Minibinder design against a Zixibacteria TNase-like protein

A tyrosine on a β-strand is the landmark of this site on the TNase-like domain-containing protein from a candidate division Zixibacteria bacterium. Around it lie aliphatic side chains and several charged ones. Every structure and effect on binding described here came from computation, with no experiment behind it.

Target, possibly one domain of the protein: MEKTFENVALVLDAQTFVADTDYGVIRLDKVMRPEHYNLDDGKLKRKLCKLIEGRKVEVNTIDTDRIGRRIAHVTVDGMSVNEIMRREIIRLYGCDNQKVIDN

Starting binder, 74 residues: MSRLRERARRLRERIRRALDRLSPRADRPEARRYRRVFARLEEAYEQAERNGDREGERKLSAAFQFLVVAMRRD

Modelled complex:
Amino acid sequence: MEKTFENVALVLDAQTFVADTDYGVIRLDKVMRPEHYNLDDGKLKRKLCKLIEGRKVEVNTIDTDRIGRRIAHVTVDGMSVNEIMRREIIRLYGCDNQKVIDN
Amino acid sequence: MSRLRERARRLRERIRRALDRLSPRADRPEARRYRRVFARLEEAYEQAERNGDREGERKLSAAFQFLVVAMRRD
Repeated sequence: MEKTFENVALVLDAQTFVADTDYGVIRLDKVMRPEHYNLDDGKLKRKLCKLIEGRKVEVNTIDTDRIGRRIAHVTVDGMSVNEIMRREIIRLYGCDNQKVIDN
Repeated sequence: MSRLRERARRLRERIRRALDRLSPRADRPEARRYRRVFARLEEAYEQAERNGDREGERKLSAAFQFLVVAMRRD
């Protein structure tokens, strides 16, 4: 695992953003896109924007996926962004407890 | 290599056209952010091209693709 501090240049969707350092794409580990539930993820994207857009975040990269995205645990102000987003999915949709929370 | 670069070129053209459509119709902070990030992505991609950095080209092409998707939702 490798820790870096990144300015968030742009949030792309509910689990994905662009870092300012190398303009790479970072995906939040254990935050699943809720395709199975036909969810309106615009609310989730706005939540992530509110948490991290334009801010400096701690990125703990644990993997790189097949298309080159960094898979990471992300923290802002000592708070786990991954955990906050998992909780928000549960709050909005209620049906993801096992697939989202367990990770 | 020409296949990866050709895909990136097409994605960049799509983004440029989308940004041009946004500019005359709305002066929203989101549009300014997309424009800023796209400019930075292009700079990074051109640098990767000059240096022969294949991994950089691949990662930045993926970033262009994700940017296209994000702009369609807005």

The binder initially met the target with its second and third helices. Each variant was made from the baseline, the best design so far, and compared with it. Mutations always refer to the binder.

Valine 37 to phenylalanine with arginine 40 to glutamate weakened predicted binding. In helix 2, Val37 had fitted against the target's Ala9, Leu10 and Tyr23, and Arg40 against Tyr23. The variant could not be docked reliably. The ring may have been too bulky, or the glutamate repelled by the target's Asp20.

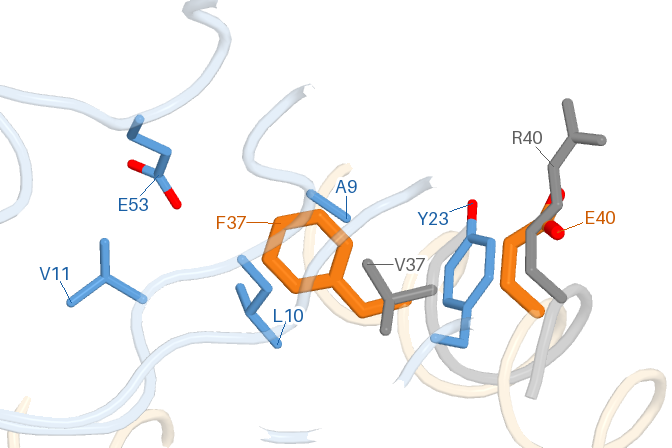
Valine 37 to phenylalanine and arginine 40 to glutamate, laid onto the earlier pose near target Ala9, Leu10 and Tyr23, with old side chains gray, new ones orange and target residues blue. Each close-up shows one of several predicted models, with close polar atoms joined by dashes; only those that persist from model to model count as bonds in the text.

Alanine 62 to isoleucine with leucine 67 to valine, both in helix 3, was predicted to bind much better and became the baseline. Position 62 only grazed the target's Ile67 before and after. Val67 settled against the target's Leu10 and Leu12, which the leucine had hardly reached, suggesting a better fit to that hydrophobic surface.

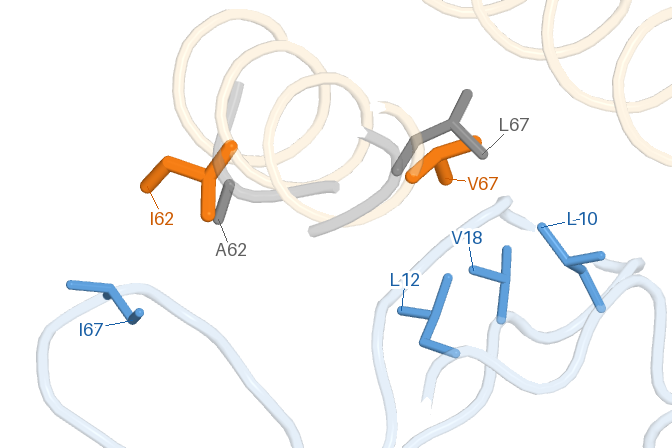
Leucine 67 to valine and alanine 62 to isoleucine, with target Leu10, Leu12 and Ile67.

Changing arginine 33 to histidine and arginine 36 to histidine in helix 2 made predicted binding much weaker. Arg33 had formed a salt bridge with the target's Glu53, while Arg36 only skimmed Ala9, Asp20 and Tyr23. No dependable pose emerged. Histidine, shorter and mostly uncharged, was probably a poor partner for the glutamate.

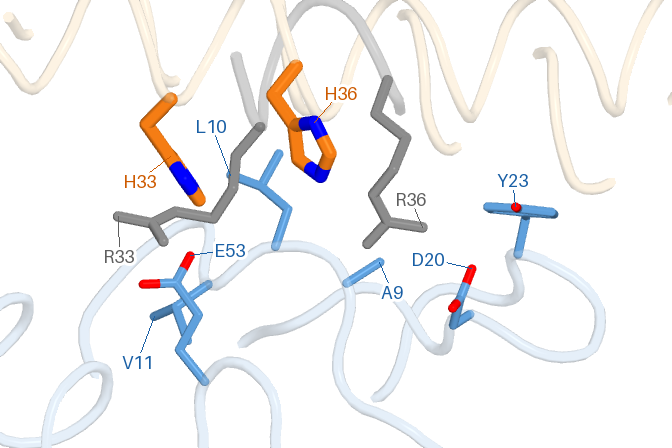
Arginine 33 to histidine and arginine 36 to histidine, with target Asp20, Tyr23 and Glu53.

With leucine 41 to methionine and asparagine 51 to threonine, predicted binding was much stronger, and both helix 2 mutations were kept. Methionine lay against the target's Tyr23 as leucine had, and position 51 had no lasting contact. The binder's Leu60 joined in at Tyr23 and its Arg33 reached Leu10, while Val67 left Leu10 and Arg40 lost a salt bridge to Asp20. Flexible methionine may have let the helices seat differently.

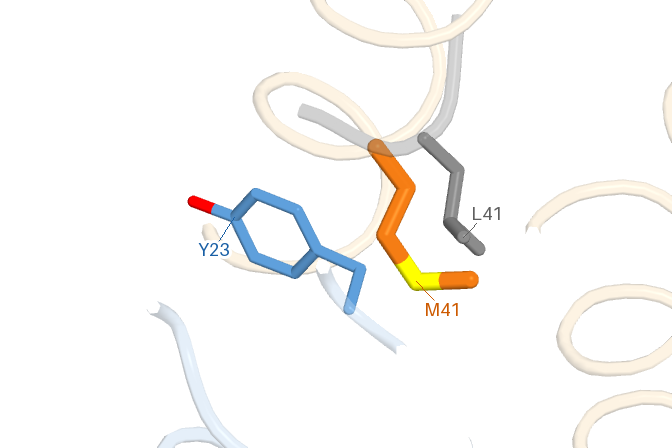
Leucine 41 to methionine, with target Tyr23.

The variant combining glutamate 30 to valine and phenylalanine 66 to leucine was predicted to bind worse. Position 30, in helix 2, had no persistent contact either way. In helix 3, Phe66 had spanned the target's Val25, Ile67 and Arg69. Leucine missed Ile67, so the broader ring likely covered this patch better.

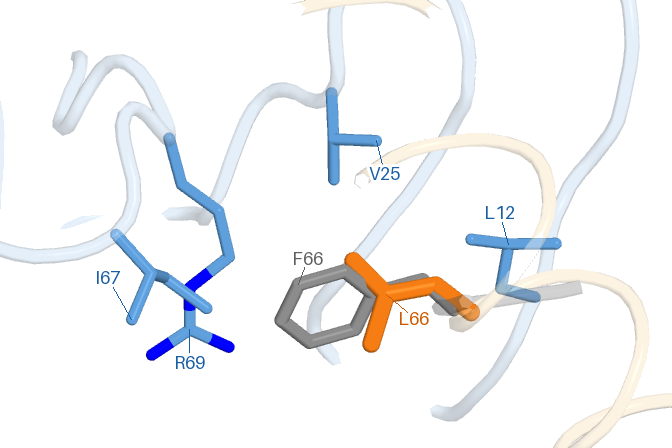
Phenylalanine 66 to leucine, with target Val25, Ile67 and Arg69.

Leucine 60 to tryptophan with alanine 63 to phenylalanine left predicted binding about the same, and neither was adopted. From helix 3, Trp60 added the target's Gly24 to the existing Tyr23 contact, and Phe63 covered Gly24, Val25, Gly68 and Arg69, where alanine had touched little. However, the pose shifted, and the binder's Lys59 lost a salt bridge to Asp22 and its Arg33 left Leu10, perhaps cancelling the gains.

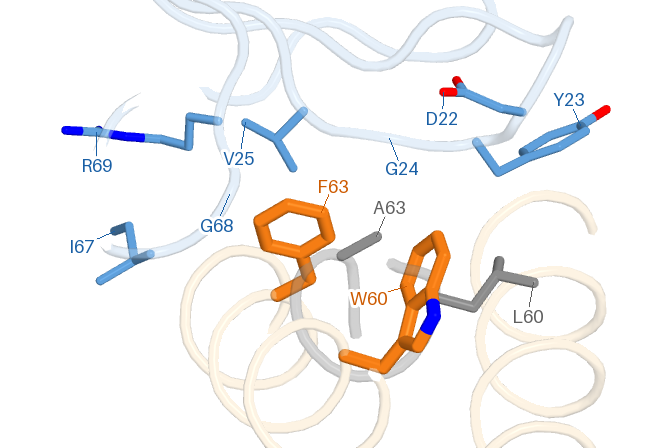
Alanine 63 to phenylalanine and leucine 60 to tryptophan, with target Tyr23, Gly24, Val25 and Arg69.

After valine 37 to threonine and valine 67 to arginine, predicted binding was far weaker. Val37 had rested on the target's Ala9 and Leu10, with Val67 at the fringe of Leu10 and Leu12. The variant's placement was uncertain, but putting a hydroxyl and a charge against these nonpolar residues was plausibly costly.

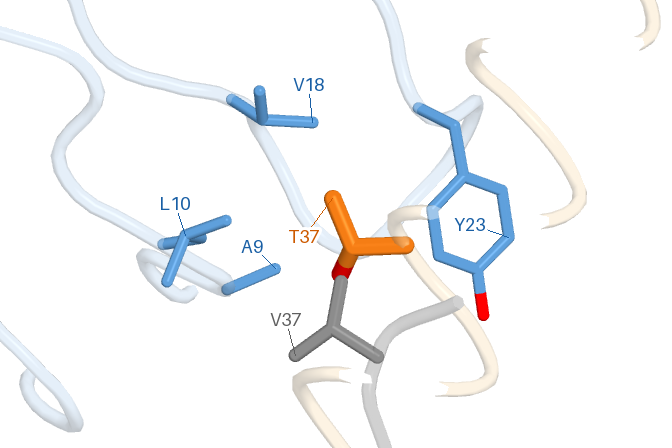
Valine 37 to threonine, with target Ala9, Leu10, Val18 and Tyr23.

Arginine 40 to histidine with alanine 70 to threonine was predicted to bind much worse. His40 still met the target's Tyr23, and Thr70 in helix 3 still met Leu12. Elsewhere, the binder's Val67 regained Leu10, but its Val37 lost that contact and its Tyr34 lost a hydrogen bond to Lys45. Threonine may have disturbed a close fit beside Leu12.

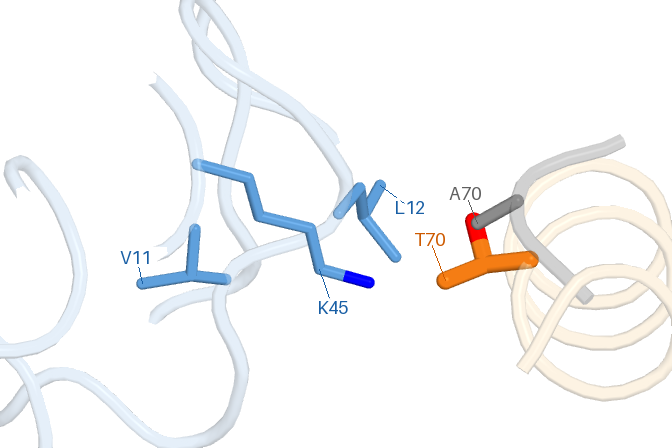
Alanine 70 to threonine, with target Val11, Leu12 and Lys45.

Valine 67 to isoleucine with arginine 73 to glutamine made little difference to predicted binding, so the baseline stood. The longer Ile67 reached the target's Leu10. Near the end of helix 3, Gln73 gave up only glancing contacts with Asp13 and Asp41. The binder's Arg40 traded Tyr23 for Asp20, and these small exchanges apparently balanced.

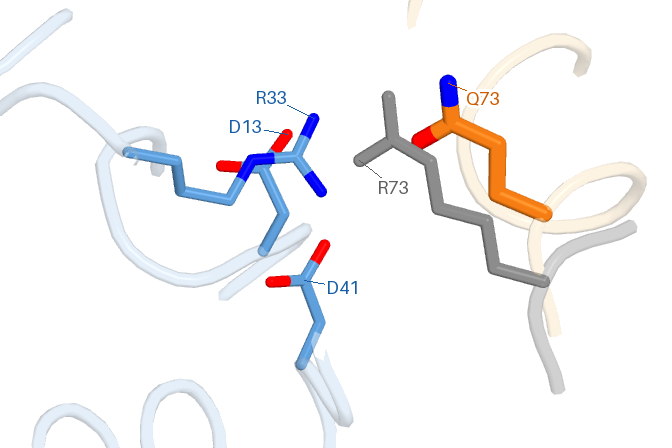
Arginine 73 to glutamine, with target Asp13, Arg33 and Asp41.

Tyrosine 34 to methionine with leucine 60 to methionine gave weaker predicted binding. The methionines retained the contacts with the target's Leu10 and Tyr23, respectively, but Met34 in helix 2 had no hydroxyl to bond with Lys45, a likely cost. The binder's Arg33 also left Leu10, and its Arg40 again swapped Tyr23 for Asp20.

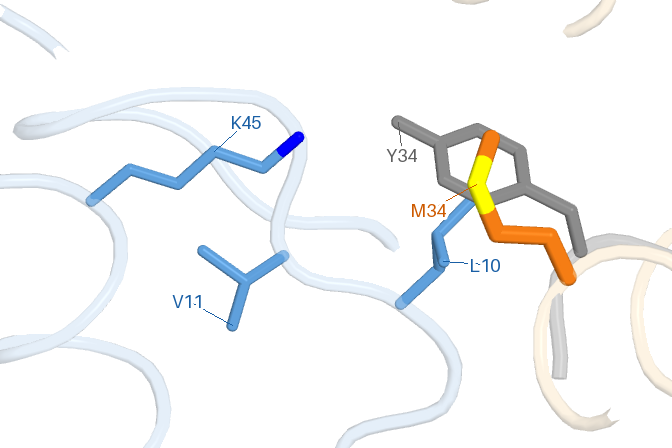
Tyrosine 34 to methionine, with target Leu10, Val11 and Lys45.

Arginine 3 to proline with lysine 59 to arginine strengthened predicted binding, and both were carried forward. Position 3, in helix 1, stayed out of the interface. In helix 3, Arg59 preserved lysine's salt bridge to the target's Asp22, added a hydrogen bond to that residue's backbone and lay against Asp22 and Gly24. Its broad guanidinium group, able to donate several hydrogen bonds, was the likelier source of the gain.

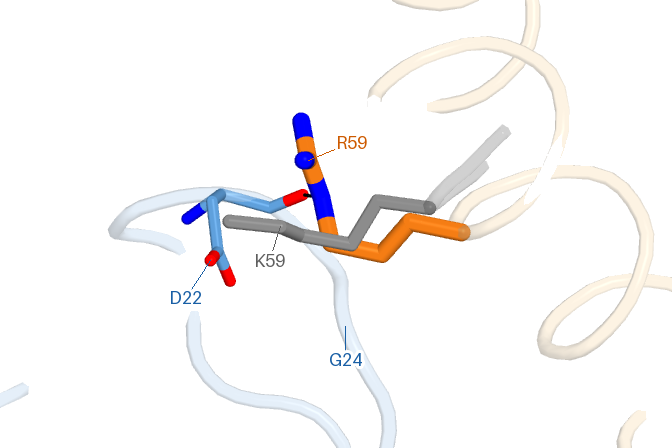
Lysine 59 to arginine, with target Asp22 and Gly24.

Predicted binding was weaker with glutamate 49 to valine and alanine 70 to serine. Position 49, in helix 2, made no regular contact. Ser70 stayed against the target's Leu12 and hydrogen bonded to its backbone and to Lys45. Despite extra packing elsewhere, the binder's Tyr34 lost its bond to Lys45 and its Arg59 lost the one to Asp22's backbone. The new hydroxyl may have competed with the tyrosine.

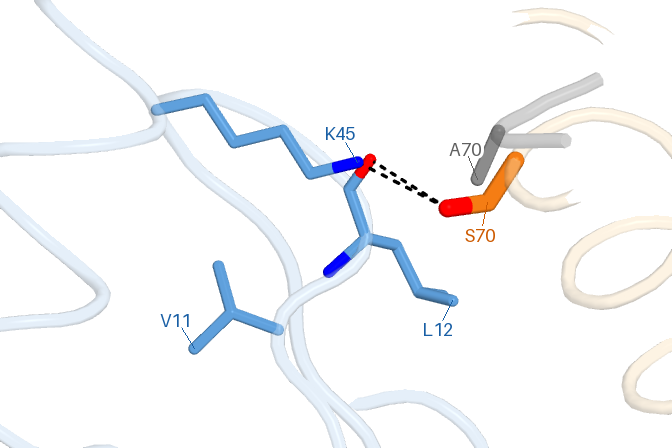
Alanine 70 to serine, with target Val11, Leu12 and Lys45.

Alanine 26 to glycine with aspartate 74 to methionine was predicted to bind better and became the baseline. Neither loop position held a stable contact before or after, Asp74's initial salt bridge to the target's Lys45 having already gone. The binder's Arg40 slipped off Tyr23, and the contacts did not explain the gain.

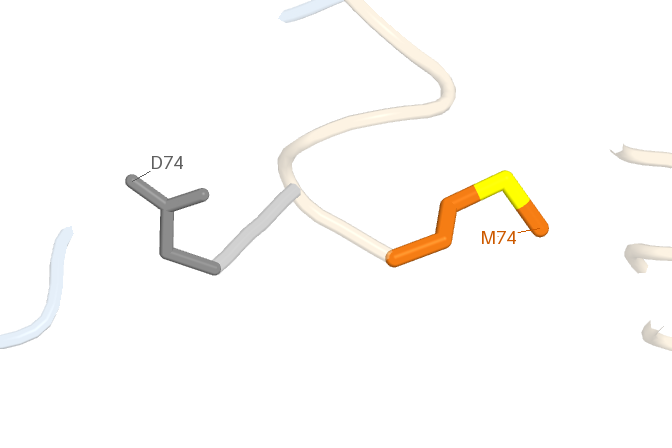
Aspartate 74 to methionine, with the old binder laid onto the new pose and no target residue near enough to draw.

Arginine 33 to leucine with arginine 40 to leucine made predicted binding far weaker. Arg33 had been salt bridged to the target's Glu53, hydrogen bonded to Ala9's backbone and packed against Leu10, while Arg40 had paired with Asp20. Leucine can make none of those polar interactions, which may be why no credible pose was found.

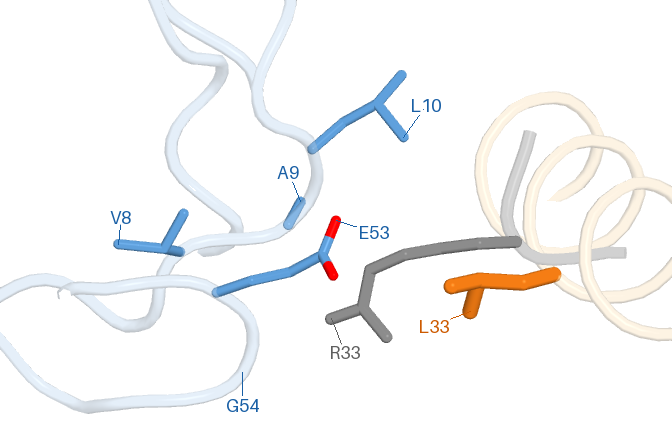
Arginine 33 to leucine, laid onto the earlier pose near target Ala9, Leu10 and Glu53.

The variant with arginine 33 to asparagine and methionine 41 to asparagine was predicted to bind far worse. Asn33 scarcely reached the target's Leu10 and Glu53, and Asn41 only brushed Tyr23. The binder's Arg59 also lost its backbone hydrogen bond and its packing on Asp22 and Gly24. Asparagine seemed too short at both sites.

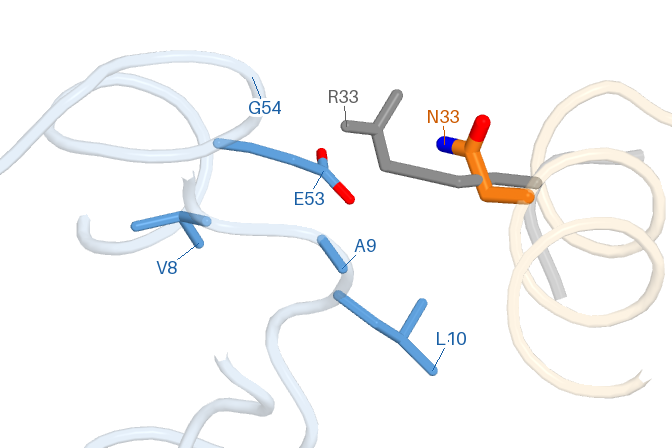
Arginine 33 to asparagine, with target Ala9, Leu10 and Glu53.

Isoleucine 62 to leucine with valine 67 to isoleucine left predicted binding essentially unchanged and was not kept. Leu62 lay against the target's Val25, Gly68 and Arg69, and Ile67 against Leu10, where their predecessors had made only marginal contact. More packing here brought no evident benefit.

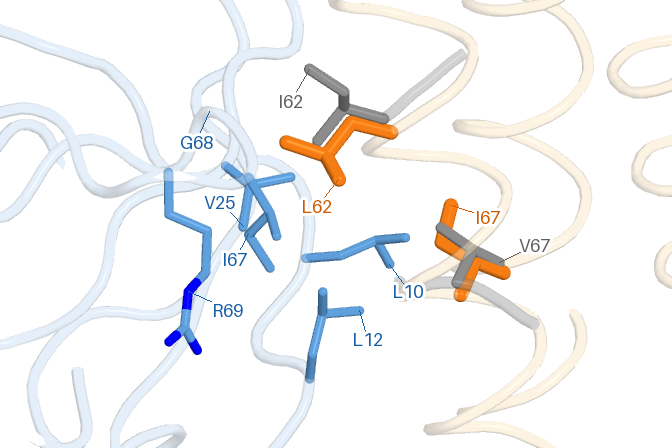
Isoleucine 62 to leucine and valine 67 to isoleucine, with target Leu10, Val25, Gly68 and Arg69.

Methionine 41 to leucine with alanine 63 to valine gave much weaker predicted binding. Leu41 still touched the target's Tyr23, and Val63 pressed on Tyr23 and Val25, which alanine had only grazed. The binder's Arg33 lost its bond to Ala9's backbone, and its Arg59 lost both packing and salt bridge with Asp22. Branched side chains crowding the tyrosine may have displaced these arginines.

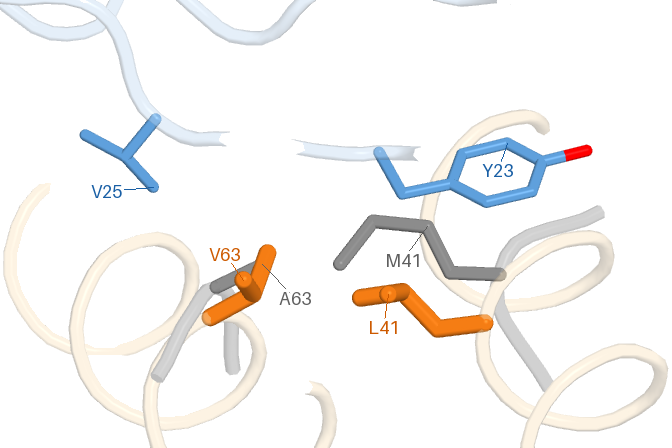
Alanine 63 to valine and methionine 41 to leucine, with target Tyr23 and Val25.

The best design overall carried Pro3, Gly26, Met41, Thr51, Arg59, Ile62, Val67 and Met74. It had a confidently modelled interface and was predicted to bind far better than the start.

Final binder: MSPLRERARRLRERIRRALDRLSPRGDRPEARRYRRVFARMEEAYEQAERTGDREGERRLSIAFQFVVVAMRRM

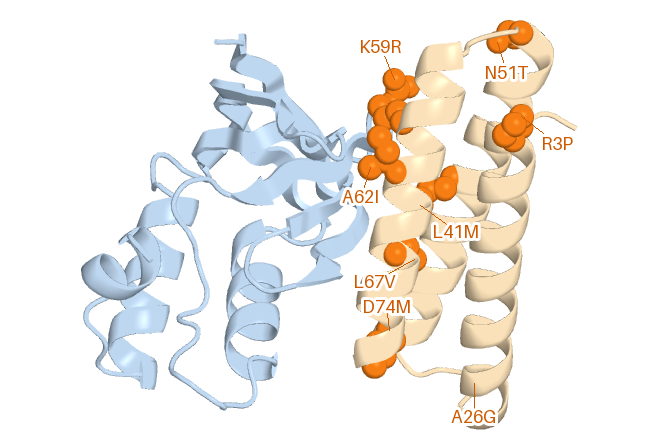
The final complex, with the target pale blue, the binder pale orange and side chains that differ from the start as orange spheres.

Because mutations came in pairs, individual preferences remain inferences. The predictions favored a hydrophobic centre, with the binder's Met41, Ala44 and Leu60 around the target's Tyr23, Val37 on Ala9 and Leu10, Ala70 on Leu12, and the aromatic Phe66 across Val25, Ile67 and Arg69. Valine or isoleucine suited binder position 67. Around this centre, they favored long polar side chains: the binder's Arg33 at Glu53 and Ala9's backbone, Arg40 at Asp20, Arg59 at Asp22, and Tyr34 at Lys45. The final model also paired the binder's Glu30 with Lys45 and Arg73 with Asp13, though the latter arginine appeared replaceable.

The predictions argued against replacing binder Arg33, Tyr34 or Arg40, shrinking Phe66, changing the size or polarity of Val37, and putting polar side chains at 41, 67 or 70. Extra packing from positions 60, 62 and 63 brought no predicted gain, and the models favored keeping the surrounding salt bridges and hydrogen bonds over adding bulk.